The target is an ATP-grasp ribosomal peptide maturase from Streptomycetaceae: MFQAKVDKAFDVRVTAVGDRLFGVRIDSPDIDWRHRQNLMTCTPVEVPESVACAVMVYLAELRLIYGAFDFAVTASGDWYFLECNPNGQWAWQPPETVEAIAQAIADQLEKGPDA

The starting binder is an antibody Fv, numbered sequentially along each chain: VH: QVQLVQSGAEVKKPGSSVKVSCKASGGSFRNQMIHWVRQAPGQGLEWMGGILPKLGKTDYNQRFKGRVTITADESTSTAYMELSSLRSEDTAVYYCARGGQNVYLMPVMLYWGQGTLVTVSS VL: DIVMTQTPLSLSVTPGQPASISCRSSQSLAFTKSMTLLHWYLQKPGQSPQLLIYFVSNRLSGVPDRFSGSGSGTDFTLKISRVEAEDVGVYYCMQNLQIPYTFGQGTKLEIK

Co-folded model of the target and the binder:
């Protein structure tokens, strides 16, 4: 619903693990890239600091360490929050991104349950 | 576009409970925190708590601990705040509020309901 | 709890003159080096609160540029360069760094 109301240029998945964030730009022929995932292309992208901070505030409010955030990004560079999945899958992303996420998760597990 | 419409004014006796509703339209209901803020007559604003409808995850201001319950119904896009064991000092206007869709406004209470006056008197 | 203290609590201003409202928090509101969780609301008579400024200095779309916010750490200021009749109401600073989220006591702005 909300996606149809913005002039979206592309989607970005931001995977957050603790204070580490990993962005992937998603280019898809579909308005909702999840509809036909075999047709999308994924490119690692830097997460702007303002976006990273907003994501971290959201996680802190909910007392979550992990979240998969979906954003619609306009041609003018405005980021619109679509959803957060605290159990979102991340292994479909580009290999370097997947390895970085896996390392960040491993680092969190080494800190223990109270970290 | 985003609109929060609250239930009507209520008059309650001490010791009873009140349940105020907040129906959201426009935008995504399930993915945004719904907050509750009250204002006693002639007084300032006081945050009571909030809920993320997708997860049912709640936070409460501890000064209301045990008396406030916040719930959400995704099927009707409606959040509820129930305050029990009412006292005269609970007389206030109760507001619901929600964040924006732009990432910069996502963590900020941007959209506010019209308020619901709850009067507690014998 | 983070205590938010506003001064003055009441302000009477001649139209066209500037106004300044101070907000002090009992601890730093910095979340990161670039993000401080301090916001300003206006409640006009008989209305719900409305957001004016978020993250210290960002004006919400549609808020006149005569409003400006500044500050860091624990000290924050809302300024109105030229007060107009439509600016009357109660101004609140608010923090969402730490639960419970808290507001200042409010500053009532009136036209003299």
């Amino acid at each position: 619903m909300f996606q149809a109301k913005v002039d979206k240029a592309f989607d970005v998945r931001v995977t957050a693990v603790g204070d580490r964030l990993f962005g992937v730009r998603i280019d898809s022929p579909d308005i909702d890239w999840r509809h036909r995932q075999n047709l999308m292309t994924c490119t690692p992208v830097e997460v702007p600091e303002s976006v990273a901070c907003a994501v971290m505030v959201y996680l802190a409010e909910l007392r979550l360490i992990y979240g998969a955030f979906d954003f619609a990004v306009t041609a003018s560079g405005d980021w619109y929050f679509l959803e957060c999945n605290p159990n979102g899958q991340w292994a479909w992303q580009p290999p370097e991104t997947v390895e970085a996420i896996a390392q960040a998760i491993a680092d969190q597990l080494e800190k223990g349950p109270d970290a | 576009q985003v609109q929060l419409v609250q239930s009507g004014a209520e008059v309650k006796k001490p010791g009873s409970s009140v349940k105020v509703s907040c129906k959201a339209s426009g935008g995504s209901f399930r993915n945004q925190m719904i907050h509750w803020v009250r204002q006693a007559p002639g007084q300032g604003l006081e945050w009571m708590g909030g809920i993320l409808p997708k997860l049912g995850k709640t936070d409460y201001n501890q000064r209301f601990k045990g008396r406030v319950t916040i719930t959400a119904d995704e099927s009707t896009s409606t959040a509820y705040m129930e305050l029990s064991s009412l006292r005269s000092e609970d007389t206030a206007v109760y507001y619901c509020a929600r964040g924006g869709q732009n990432v910069y406004l996502m963590p900020v209470m941007l959209y506010w309901g019209q308020g619901t006056l709850v009067t507690v008197s014998s | 709890d983070i205590v938010m203290t506003q001064t003055p609590l009441s302000l009477s201003v001649t139209p066209g003159q500037p106004a300044s409202i101070s907000c002090r928090s009992s601890q730093s509101l910095a979340f990161t080096k670039s993000m401080t969780l301090l916001h300003w609301y206006l409640q006009k008579p008989g209305q719900s609160p409305q957001l004016l400024i978020y993250f210290v200095s960002n004006r919400l779309s549609g808020v006149p540029d005569r409003f400006s916010g500044s500050g860091s750490g624990t000290d924050f200021t809302l300024k109105i360069s030229r007060v107009e009749a439509e600016d009357v109401g109660v101004y609140y600073c608010m923090q969402n760094l730490q639960i419970p989220y808290t507001f200042g006591q409010g500053t009532k702005l009136e036209i003299k």

The site spans a target helix, E49 to L62, and a neighboring strand, D78 to C84. Heavy-chain CDR3 pairs with the strand's backbone and reaches between the two elements. The light chain lies along the helix, while heavy-chain CDR2 covers its end. No experimental data stand behind the structures or binding outcomes here; both are predictions. Each variant is built on the template, meaning the best design so far.

## Variant 1: heavy-chain Q101S and M106L

Heavy-chain Q101 touches target F2 and hydrogen-bonds to the F81 backbone, while heavy-chain M106 rests against target A54, Y58 and F81. The Q101S and M106L pair seems to do nothing to predicted binding.

Serine still touches F81, but the new leucine disengages and heavy-chain V103 loses its packing. Heavy-chain L105 takes up target A54, Y58 and F69, which may compensate. The template stays.

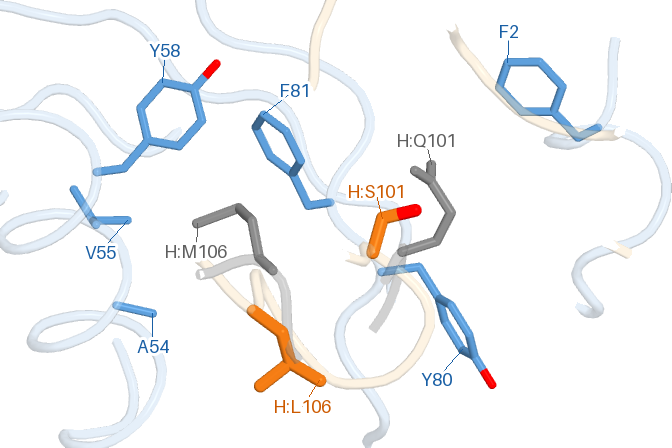
Heavy-chain Q101S and M106L near target F2, Y58 and F81, with old side chains gray, new ones orange and target residues blue. Here and below, any dashes link polar atoms that lie close in one sampled model; the text follows the consensus of the predictions, so the two can differ.

## Variant 2: heavy-chain Q101R, light-chain K33R

Arginine replaces both heavy-chain Q101, beside target F2 and F81, and light-chain K33, which has no lasting contact. The predicted effect on binding is neutral, so neither is kept.

Heavy-chain R101 hydrogen-bonds to target Q3 and A4 and retains the backbone pairing with F81, apparently trading one side-chain interaction for others. Light-chain R33 remains free.

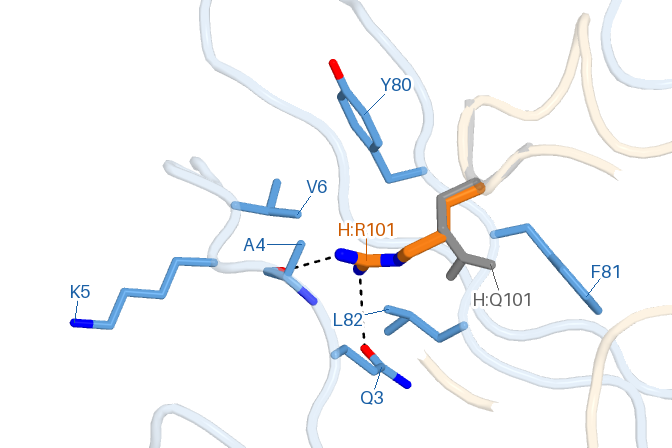
Heavy-chain Q101R near target Q3, A4 and F81.

## Variant 3: heavy-chain Q32F

Heavy-chain Q32 lies against target F81. Carrying Q32F, the binder is predicted to be stronger than the template, and replaces it.

Phenylalanine meets the same partner, and an aromatic ring probably suits that nonpolar surface better than an amide does. Several contacts elsewhere also shift.

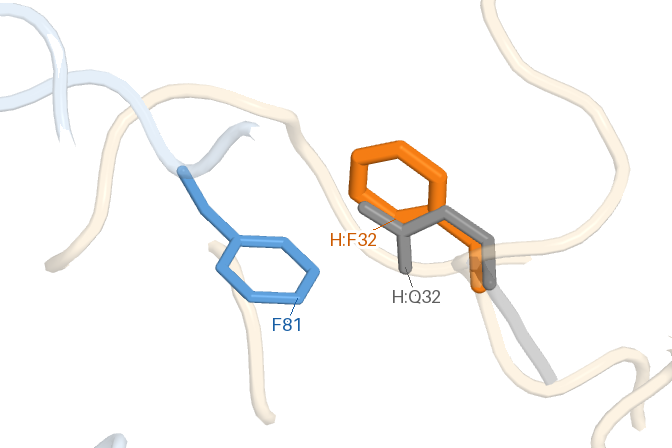
Heavy-chain Q32F beside target F81.

## Variant 4: heavy-chain Y104L and P107T

Heavy-chain Y104 touches target S50, and heavy-chain P107 touches target A54 and V57. The Y104L and P107T pair seems to help predicted binding, and both mutations join the template.

Leucine stays on S50, threonine meets target V57 and Y58, and heavy-chain M106 gains target V55. Removing proline may let the loop settle along the helix, but neither mutation is tested alone.

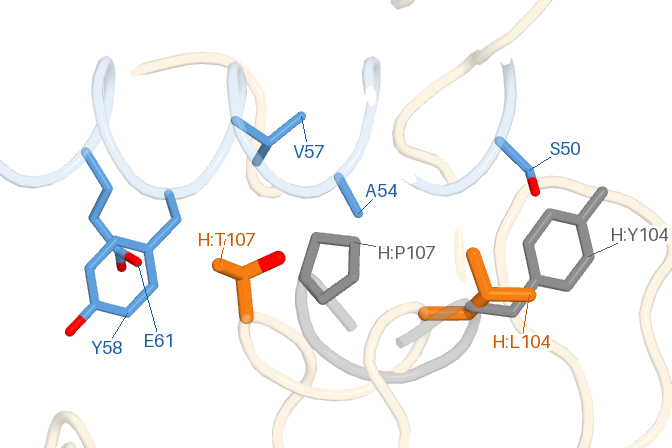
Heavy-chain Y104L and P107T near target S50, V57 and Y58.

## Variant 5: light-chain Y101L

Light-chain Y101 leans on target E61 and hydrogen-bonds to it. The computed effect of Y101L is neutral, and the template keeps tyrosine.

Leucine only grazes E61. The hydrogen bond may be worth little, or packing gained elsewhere may offset its loss.

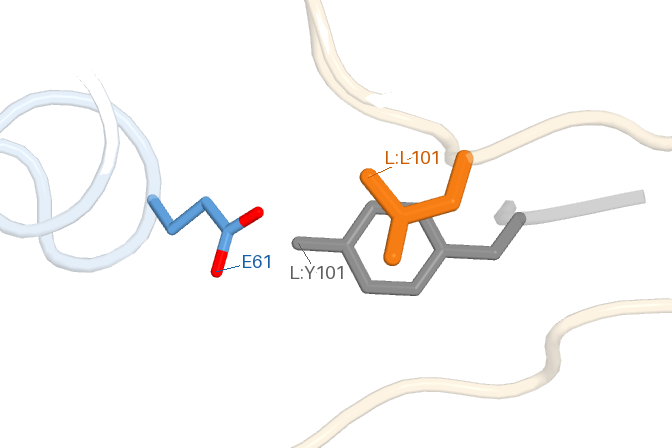
Light-chain Y101L beside target E61.

## Variant 6: heavy-chain F32S, light-chain L37Y

Heavy-chain F32 covers target F81, and light-chain L37 touches target V57. With F32S and L37Y, the binder is expected to be far weaker than the template, and both are dropped.

No reliable bound structure emerges. Serine could forfeit the aromatic packing and tyrosine could crowd the helix, but their effects cannot be separated.

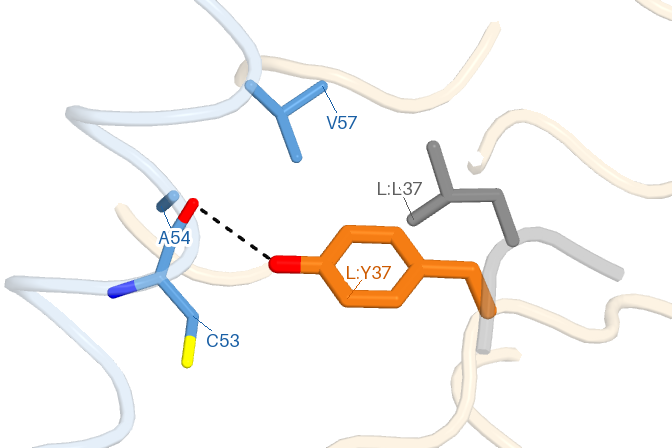
Light-chain L37Y near target C53, A54 and V57.

## Variant 7: heavy-chain H35D and L52V

Heavy-chain H35 just brushes target E61, while heavy-chain L52 sits against target L62. H35D with L52V seems to make no difference to modelled binding, so the template stands.

Aspartate finds no stable partner, and valine preserves the L62 contact. A smaller hydrophobic side chain appears sufficient there.

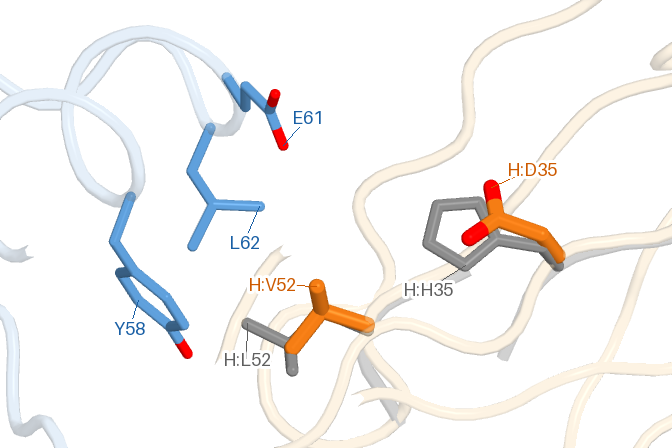
Heavy-chain H35D and L52V near target Y58, E61 and L62.

## Variant 8: heavy-chain L55W

Heavy-chain L55 rests on target P86, just beyond the strand. The predicted effect of L55W is neutral, and leucine stays.

Tryptophan additionally reaches target L62 and L64, but heavy-chain K57 loses its hydrogen bond to the L62 backbone. Gain and loss may cancel.

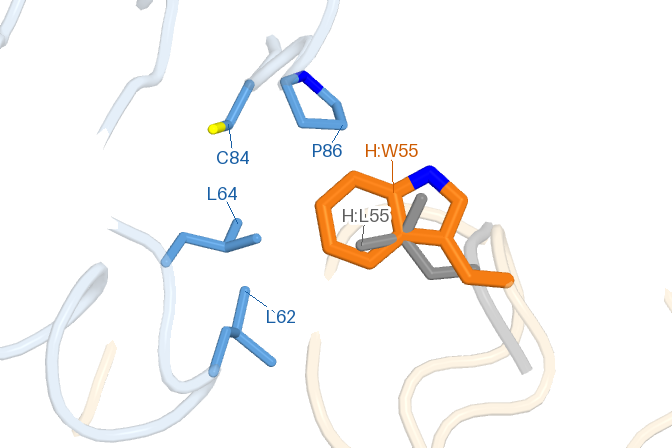
Heavy-chain L55W near target L62, L64 and P86.

## Variant 9: light-chain F31M

Light-chain F31 lies across target M56, V57 and A60. Carrying F31M, the binder is predicted to be about as strong as the template, which is retained.

Methionine covers target C53, M56 and V57, suggesting that this helix face accepts a flexible nonpolar chain as readily as a ring.

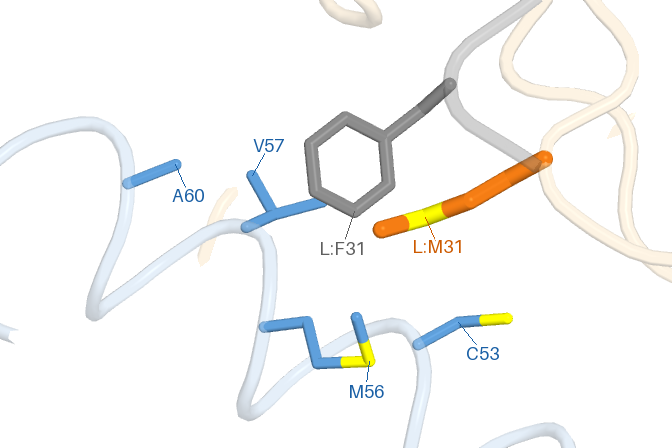
Light-chain F31M near target C53, M56, V57 and A60.

## Variant 10: heavy-chain K57I

Heavy-chain K57 hydrogen-bonds to the backbone of target L62. The K57I mutation seems to leave computed binding unchanged and is not carried forward.

Isoleucine instead nestles against target L62 and L64, and neighboring binder residues gain hydrogen bonds, plausibly an even exchange.

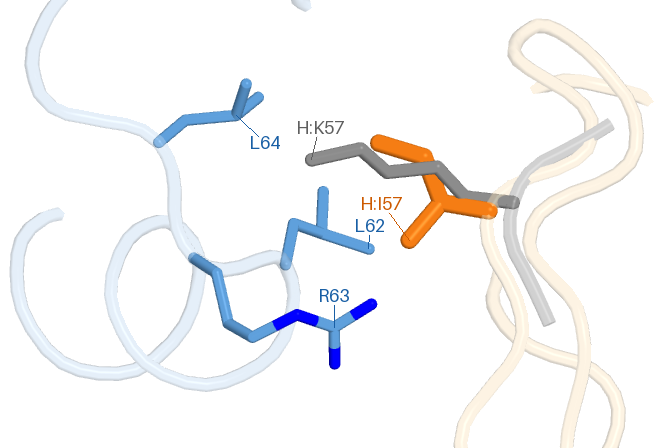
Heavy-chain K57I near target L62, R63 and L64.

## Variant 11: heavy-chain G26V and V103I

Heavy-chain G26 makes no persistent contact. Heavy-chain V103 sits among target V51, F71 and W79, pairing with the W79 backbone. The predicted effect of G26V with V103I is detrimental, so the template stays.

Isoleucine adds target A54 and V55, just as heavy-chain M106 loses them. The larger side chain may displace its neighbor, although G26V, still off the target, could alter its own loop.

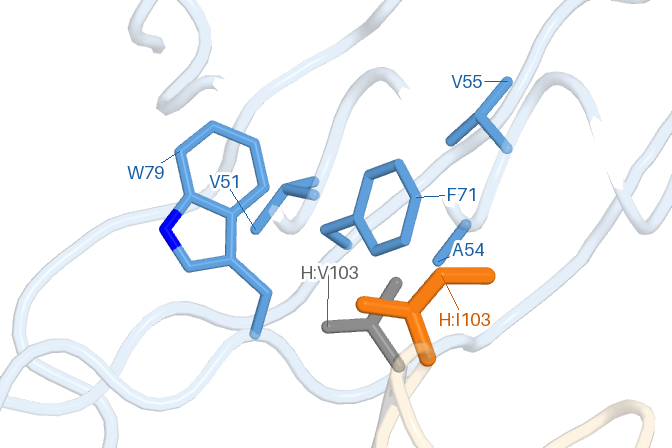
Heavy-chain V103I among target V51, A54, V55, F71 and W79.

## Variant 12: heavy-chain N31L and V103W

Heavy-chain N31 touches target F81 and E83 and hydrogen-bonds to Y58 and L82. Heavy-chain V103 occupies the pocket beside target F71. With N31L and V103W, predicted binding is much weaker than the template's, and neither is kept.

The modelled complex is too uncertain to assign contacts. Tryptophan may overfill the pocket, and losing the asparagine's polar group could also contribute.

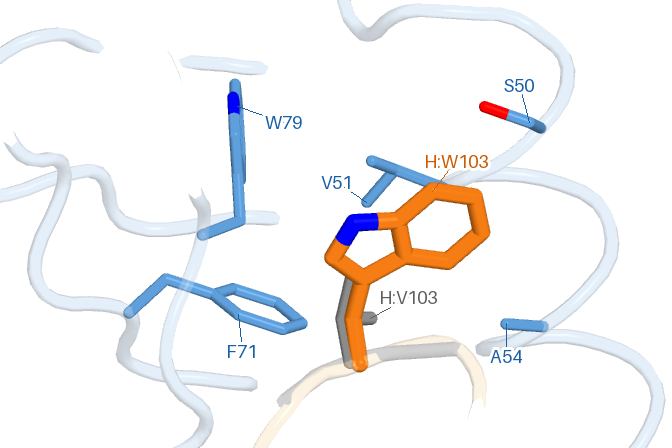
Heavy-chain V103W near target V51, F71 and W79.

## Variant 13: heavy-chain V103M

Here heavy-chain V103, against target V51, F71 and W79, changes alone. The V103M mutation seems to hurt predicted binding, and valine stays.

Methionine keeps those partners and adds target S50, but heavy-chain N31, L104 and M106 each lose an interaction. Extra bulk in this pocket probably disturbs the surrounding fit.

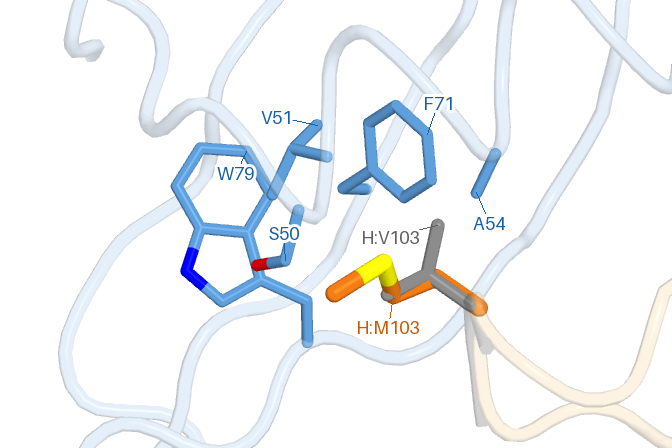
Heavy-chain V103M near target S50, V51, F71 and W79.

## Variant 14: heavy-chain N31Y and N102H

Heavy-chain N31 bridges target Y58 and the strand, while heavy-chain N102 scarcely reaches target W79 and Y80. The computed effect of N31Y with N102H is favorable, and this variant becomes the template.

Tyrosine hydrogen-bonds to target E83 and extends to C84. Histidine hydrogen-bonds to target D78 and lies against Y80. Broader strand coverage may outweigh the loss of heavy-chain K54's bonds to E83 and C84, though either mutation could be responsible.

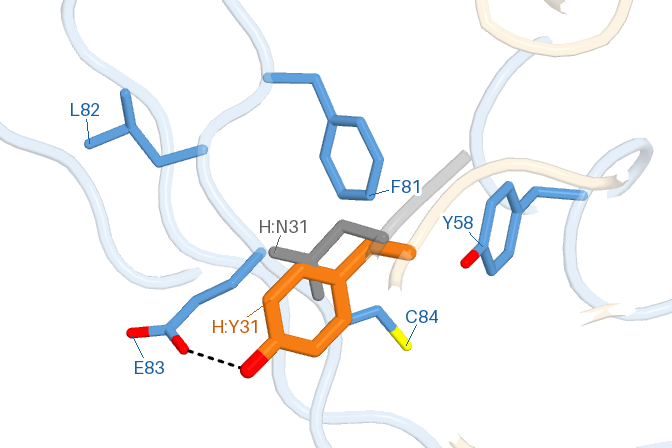
Heavy-chain N31Y near target Y58, F81, E83 and C84.

## Variant 15: heavy-chain V103P

Heavy-chain V103 both fills its pocket and pairs with the backbone of target W79. Carrying V103P, the binder is expected to be no different in strength from the template, which stays.

Proline lacks a backbone NH and loses that hydrogen bond, yet still touches target V51, F71 and W79. Heavy-chain H102 also releases target D78. Compact filling may matter more than either bond.

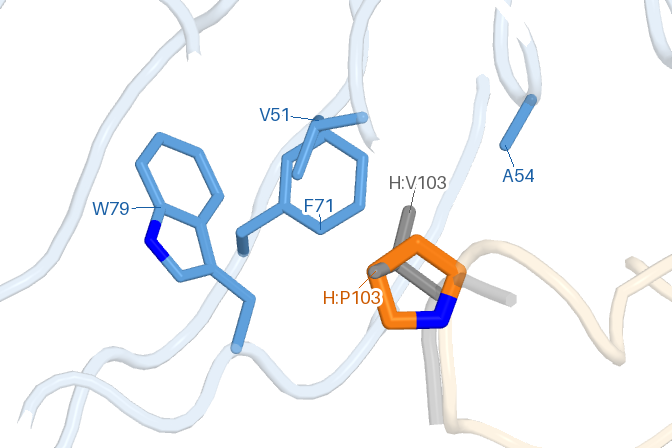
Heavy-chain V103P near target V51, F71 and W79.

## The resulting design

The best design overall is variant 14: VH: QVQLVQSGAEVKKPGSSVKVSCKASGGSFRYFMIHWVRQAPGQGLEWMGGILPKLGKTDYNQRFKGRVTITADESTSTAYMELSSLRSEDTAVYYCARGGQHVLLMTVMLYWGQGTLVTVSS VL: DIVMTQTPLSLSVTPGQPASISCRSSQSLAFTKSMTLLHWYLQKPGQSPQLLIYFVSNRLSGVPDRFSGSGSGTDFTLKISRVEAEDVGVYYCMQNLQIPYTFGQGTKLEIK

It carries heavy-chain N31Y, Q32F, N102H, Y104L and P107T. Its interface is confidently modelled, and its predicted binding is far better than that of the starting binder.

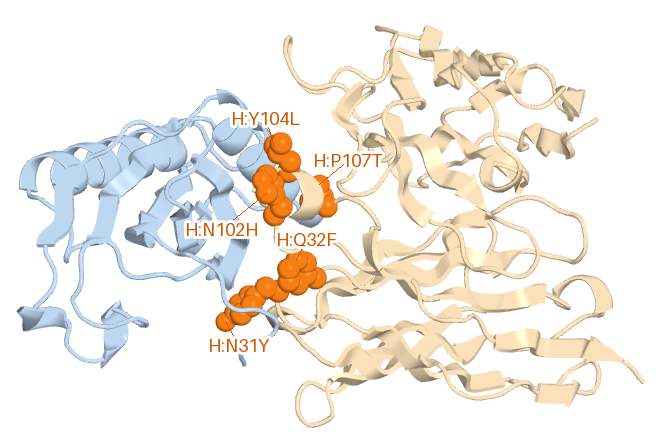
The final complex, with the target pale blue, the binder pale orange and side chains that differ from the start as orange spheres.

The predictions favor an aromatic ring at heavy-chain 32 against target F81, the only gain traced to a single mutation, and a compact nonpolar residue at heavy-chain 103. They also favor two heavy-chain pairs: Y31 with H102, offering rings and hydrogen bonds along the strand, and L104 with T107 along the helix.

Heavy-chain 52, 55, 57 and 101 and light-chain 31 and 101 tolerate the alternatives tried, without predicted benefit. The choices to avoid are side chains larger than valine at heavy-chain 103, and serine at heavy-chain 32 combined with tyrosine at light-chain 37.